# Side-chain substitutions in a minibinder for FlgN

The target is the flagellar protein FlgN from the FCB group of bacteria.

Target sequence: MDTGQNLIARLNIQQDQYLALKDAVTRQATHIRAMDVAGLTTDMAETRSLMRKVRDLEADLRPLRQSWHSLGLDREPSERRVVDELVDNIRETVEEIQAIKAENETLLKSRMGDLRKEMSGLQTQGKAALAYQGPKSTERAAPPAKFIDRVTE

Starting binder sequence: MSDEETDRRDEAYDRILEALIARYEALGGDDPFSPDFIELFEELLELLRQILNTAMEYLDRSIRRWRE

All structures and changes in binding described here were predicted by computation, and none was confirmed by measurement.

Step 1. The variant carrying A55W and R65Y was predicted to bind far less tightly than the starting design. Binder Trp55 kept alanine's contact with target Met51 and added target Arg55, but binder Tyr58 lost its packing against target Met51 and Val54, perhaps crowded by the large ring. Binder Tyr65 gave up arginine's salt bridge to target Glu58, although it also removed a positive charge near target Arg62 and Arg65. Either substitution could have caused the drop, and both were discarded.

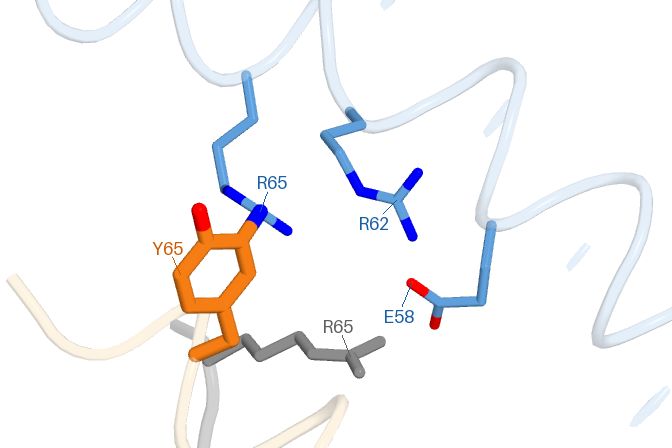
R65Y beside target Glu58, Arg62 and Arg65, with the old side chain in gray, the new one in orange and target residues in blue. These views use one predicted model apiece and draw its polar contacts as dashes; the description keeps to bonds found in a majority of the models.

Step 2. With F33Y and L44K, predicted binding went down sharply. Binder Leu44 had nestled against target Val37, Leu40, Thr41 and Met44, whereas lysine only grazed Met44. The pose shifted, and binder Asp10 lost its hold on target Arg48. In the binder's loop, Phe33 had hardly reached the target, and tyrosine made no lasting contact. A charge on a largely hydrophobic patch seemed the likelier problem, though it was not tested alone. Neither substitution was kept.

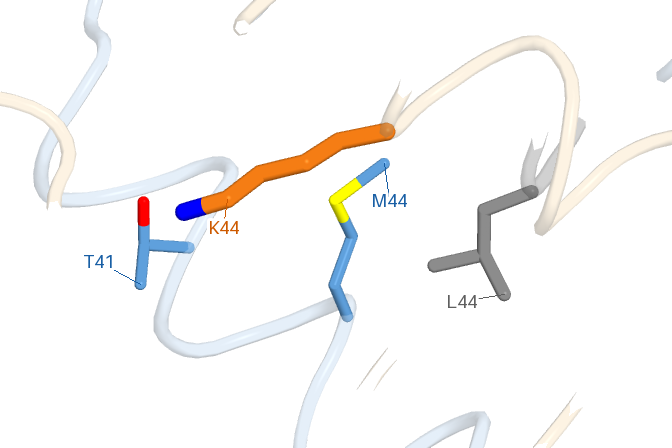
L44K near target Thr41 and Met44, with the old binder laid onto the new pose.

Step 3. Once E42G was introduced, the modelled interaction persisted about unaltered. Binder Glu42 had formed a salt bridge with target Arg116, while glycine merely brushed target Met112 and Leu115. The bridge apparently contributed little, as often happens when water competes for the charges. Glu42 stayed.

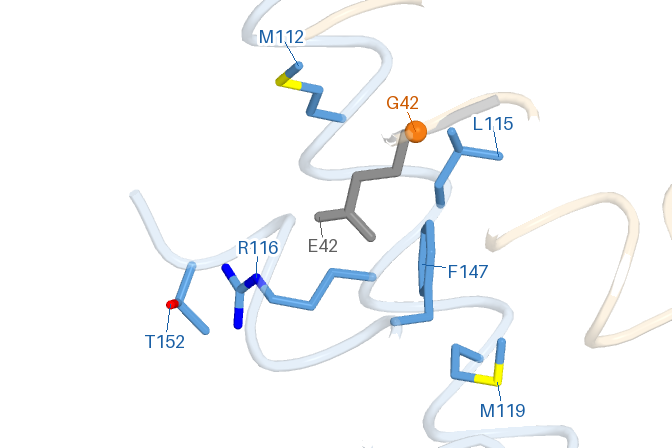
E42G with target Met112, Leu115, Arg116 and Met119.

Step 4. On this prediction, L47E with L52F made binding much weaker. Binder Leu47 had rested on target Met44, a contact glutamate did not hold. Binder Phe52 retained leucine's contacts with target Gln28 and Lys101 and added Val25 and Thr47, yet binder Leu44 lost target Leu40 and Thr41. Lost hydrophobic packing or an oversized ring could each have been responsible, and the pair was dropped.

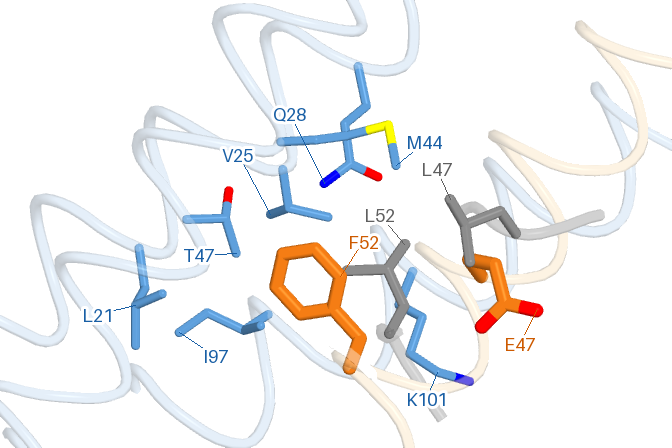
L52F and L47E with target Val25, Gln28, Met44, Thr47 and Lys101.

Step 5. The F37Y variant was predicted to be a better binder than the starting design. Binder Phe37 had packed against Met35 and Val37, where a target loop runs into a helix. Tyrosine still leaned on Val37 and now hydrogen-bonded to the backbone of both residues. Small contacts came and went elsewhere, but the gain plausibly came from a hydroxyl finding backbone partners while the ring stayed in use. This became the best design so far.

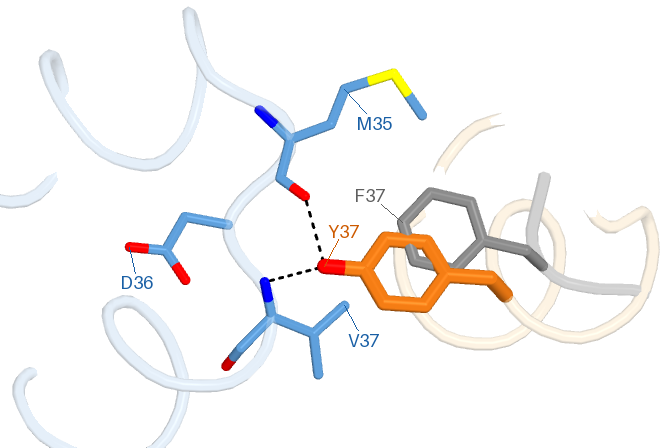
F37Y beside target Met35, Asp36 and Val37.

Step 6. The E43L variant was expected to bind about as tightly as the best design so far. Binder Glu43 had touched Pro144 and Phe147 in the target's C-terminal tail, and leucine found no stable partner. Those tail contacts seemed to be worth little, and the substitution was not adopted.

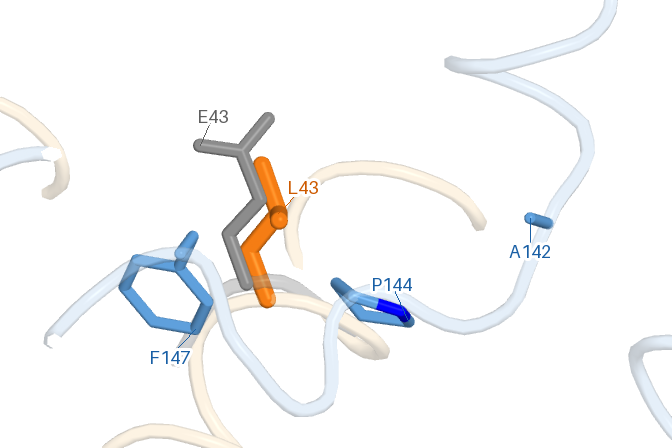
E43L with target Ala142, Pro144 and Phe147.

Step 7. For L47I with Y58E, computed binding went down. Binder Ile47 preserved leucine's contact with target Met44. Binder Tyr58 had spread across target Met51, Val54, Arg55 and Glu58; glutamate kept Met51 and formed a salt bridge with Arg55, but lost the others. The charge pair may have been a poor trade for a broad aromatic surface, although isoleucine's branched shape could also have mattered. Both were set aside.

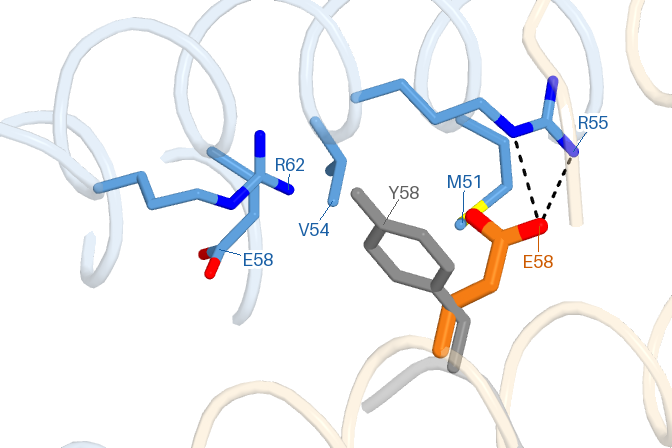
Y58E with target Met51, Val54, Arg55, Glu58 and Arg62.

Step 8. Once L17D was introduced, the predicted interaction weakened. Leu17, on the binder's first helix, had packed against target Met44 and Ala45. Aspartate lost Ala45 and formed a salt bridge with target Arg48, while binder Asp14 lost its own bridge to that arginine. The design appeared to have sacrificed a hydrophobic side chain just to swap one salt bridge for another. Leu17 stayed.

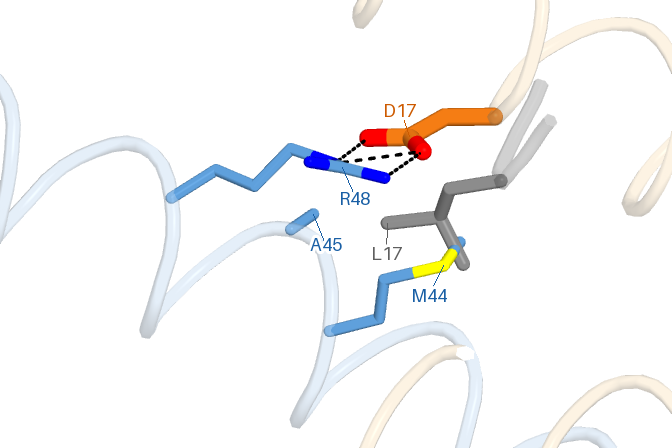
L17D with target Met44, Ala45 and Arg48.

Step 9. By this prediction, D60K made binding essentially no different. Binder Asp60 had only skimmed target Val94, whereas the longer lysine lay against target Gln98 and hydrogen-bonded to it. A flexible side chain at the interface's edge may gain little from such a bond. It was not carried forward.

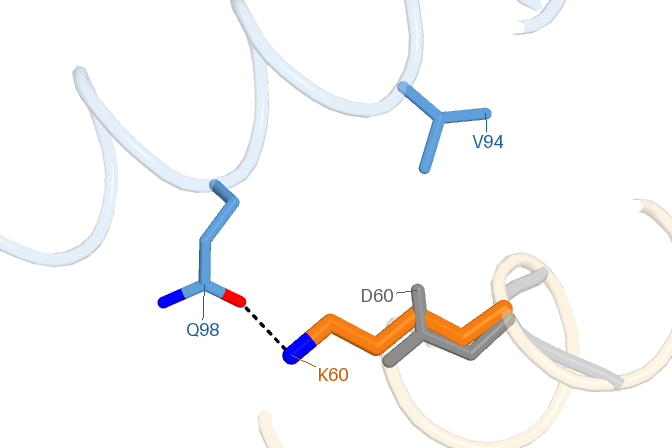
D60K with target Val94 and Gln98.

Step 10. The variant with R9P and L44F was modelled as a far worse binder than the best design so far. Binder Phe44 held target Val37 but lost leucine's contacts with Thr41 and Met44, and the pose shifted. As with lysine earlier, this suggested a site suited to leucine's shape and character. Binder position 9 had no lasting target contact before or after, but proline could have disrupted the first helix, so the cause remained ambiguous. Neither was retained.

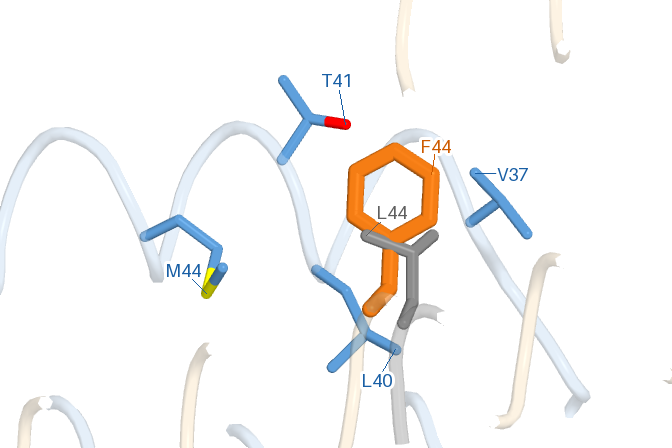
L44F with target Val37, Leu40, Thr41 and Met44.

Step 11. The P35I complex was predicted to be about as tight as that of the best design so far. Pro35, at the start of the binder's second helix, had touched target Gly134, and isoleucine made no consistent contact. This peripheral contact looked dispensable, but with nothing gained, proline remained.

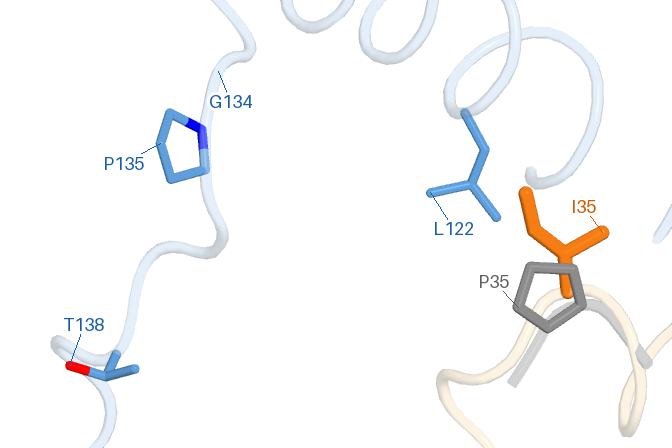
P35I with target Leu122, Gly134, Pro135 and Thr138.

Step 12. With F33M and D36E, predicted binding stayed put. On the binder, Met33 lost phenylalanine's faint contact with target Glu118, while Glu36 just reached target Ala131, where aspartate had lacked a partner. Both positions seemed too marginal to matter much, and the design was left as it was.

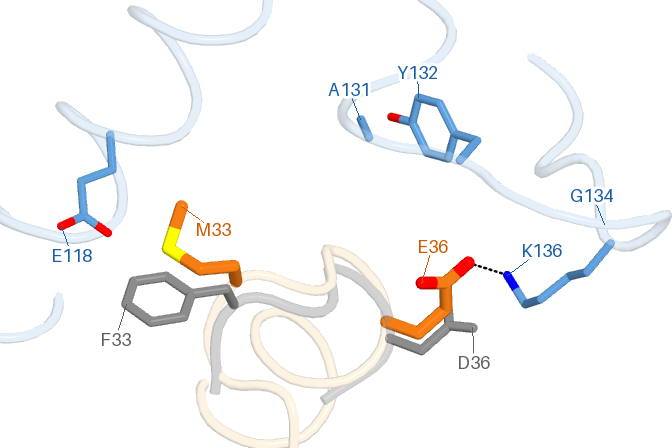
F33M and D36E with target Glu118, Ala131 and Tyr132.

Step 13. Once Y13F and A55M were introduced, the computed interaction strengthened. Binder Phe13 packed against target Arg48 just as tyrosine had. Binder Ala55 had reached only target Met51, but methionine extended to Leu21, Val25 and Ile97 too. Its flexible chain probably filled a hydrophobic pocket that the rigid tryptophan of step 1 had not reached. The substitutions were not tested separately, so that explanation remained an inference. Both joined F37Y in the best design so far.

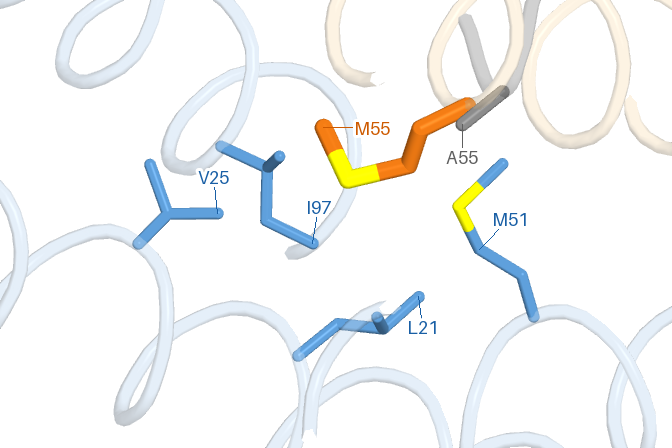
A55M with target Leu21, Val25, Met51 and Ile97.

Step 14. On this prediction, L47E by itself made binding weaker. Binder Glu47 still touched target Met44, as leucine had, but binder Ile51 and Thr54 lost target Met51, while binder Tyr58 regained some packing. A carboxylate was probably a poor neighbor for methionine, which may also explain part of the larger drop in step 4. Leu47 stayed.

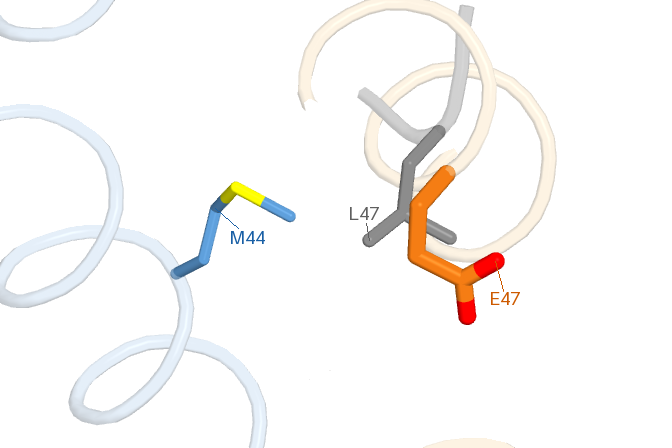
L47E beside target Met44.

Step 15. The I38A variant was predicted to be about as good a binder as the best design so far. Binder Ile38 had packed against target Leu115 and Met119, and alanine kept only Met119. The loss may have been cheap because binder Phe41 also covered Leu115. Isoleucine was retained.

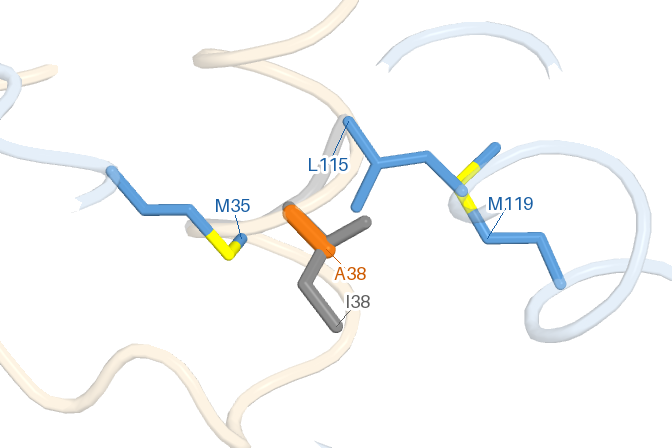
I38A with target Met35, Leu115 and Met119.

Step 16. The L52P variant was predicted to bind far less tightly than the best design so far. Binder Pro52 still touched target Lys101, as leucine had, but binder Ile51 and Thr54 lost target Met51, and binder Leu59 lost target Leu21. Proline cannot donate a backbone hydrogen bond, so it probably distorted the middle of the main binding helix. It was discarded.

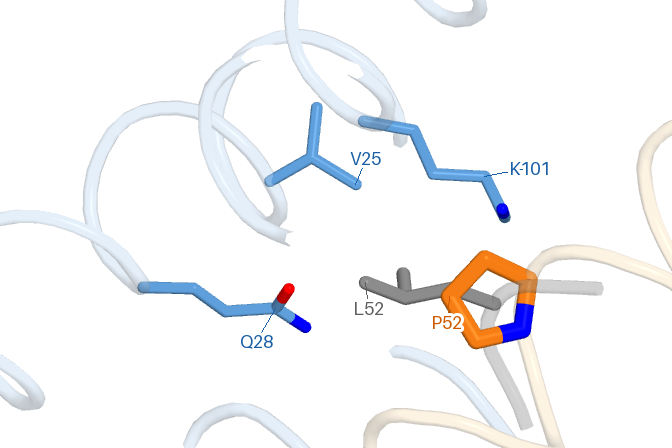
L52P with target Val25, Gln28 and Lys101.

The best design overall came from step 13 and carried Y13F, F37Y and A55M. It had a confidently modelled interface and was predicted to bind better than the start.

Final binder sequence: MSDEETDRRDEAFDRILEALIARYEALGGDDPFSPDYIELFEELLELLRQILNTMMEYLDRSIRRWRE

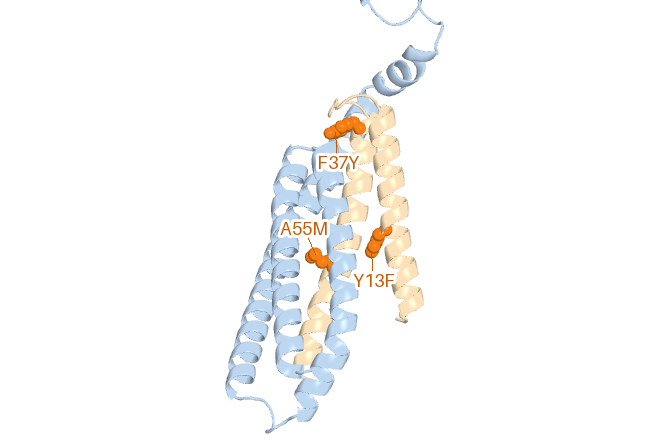
The final complex, with the target in pale blue, the binder in pale orange and side chains that differ from the start as orange spheres.

The predictions favored an unbroken second helix laying hydrophobic side chains along FlgN. They favored leucines at binder positions 17, 44 and 47 around target Met44, and a tyrosine at 37 bonding to the backbone of target Met35 and Val37. With less certainty, since these were changed in pairs, they favored a pocket-filling methionine at 55 and an aromatic ring at 58. Binder Phe41, Leu45, Leu48, Leu59, Ile63 and Trp66 extended the modelled packing, and Asp10 and Asp14 paired with target arginines, though none of these was varied.

Binder positions 33, 35, 36, 38, 42, 43 and 60 tolerated the substitutions tried. The predictions argued against charges around target Met44, trading packing for salt bridges, and proline within the binding helix. Larger rings at 44, 52 and 55 also looked risky, although each was tried only alongside another substitution.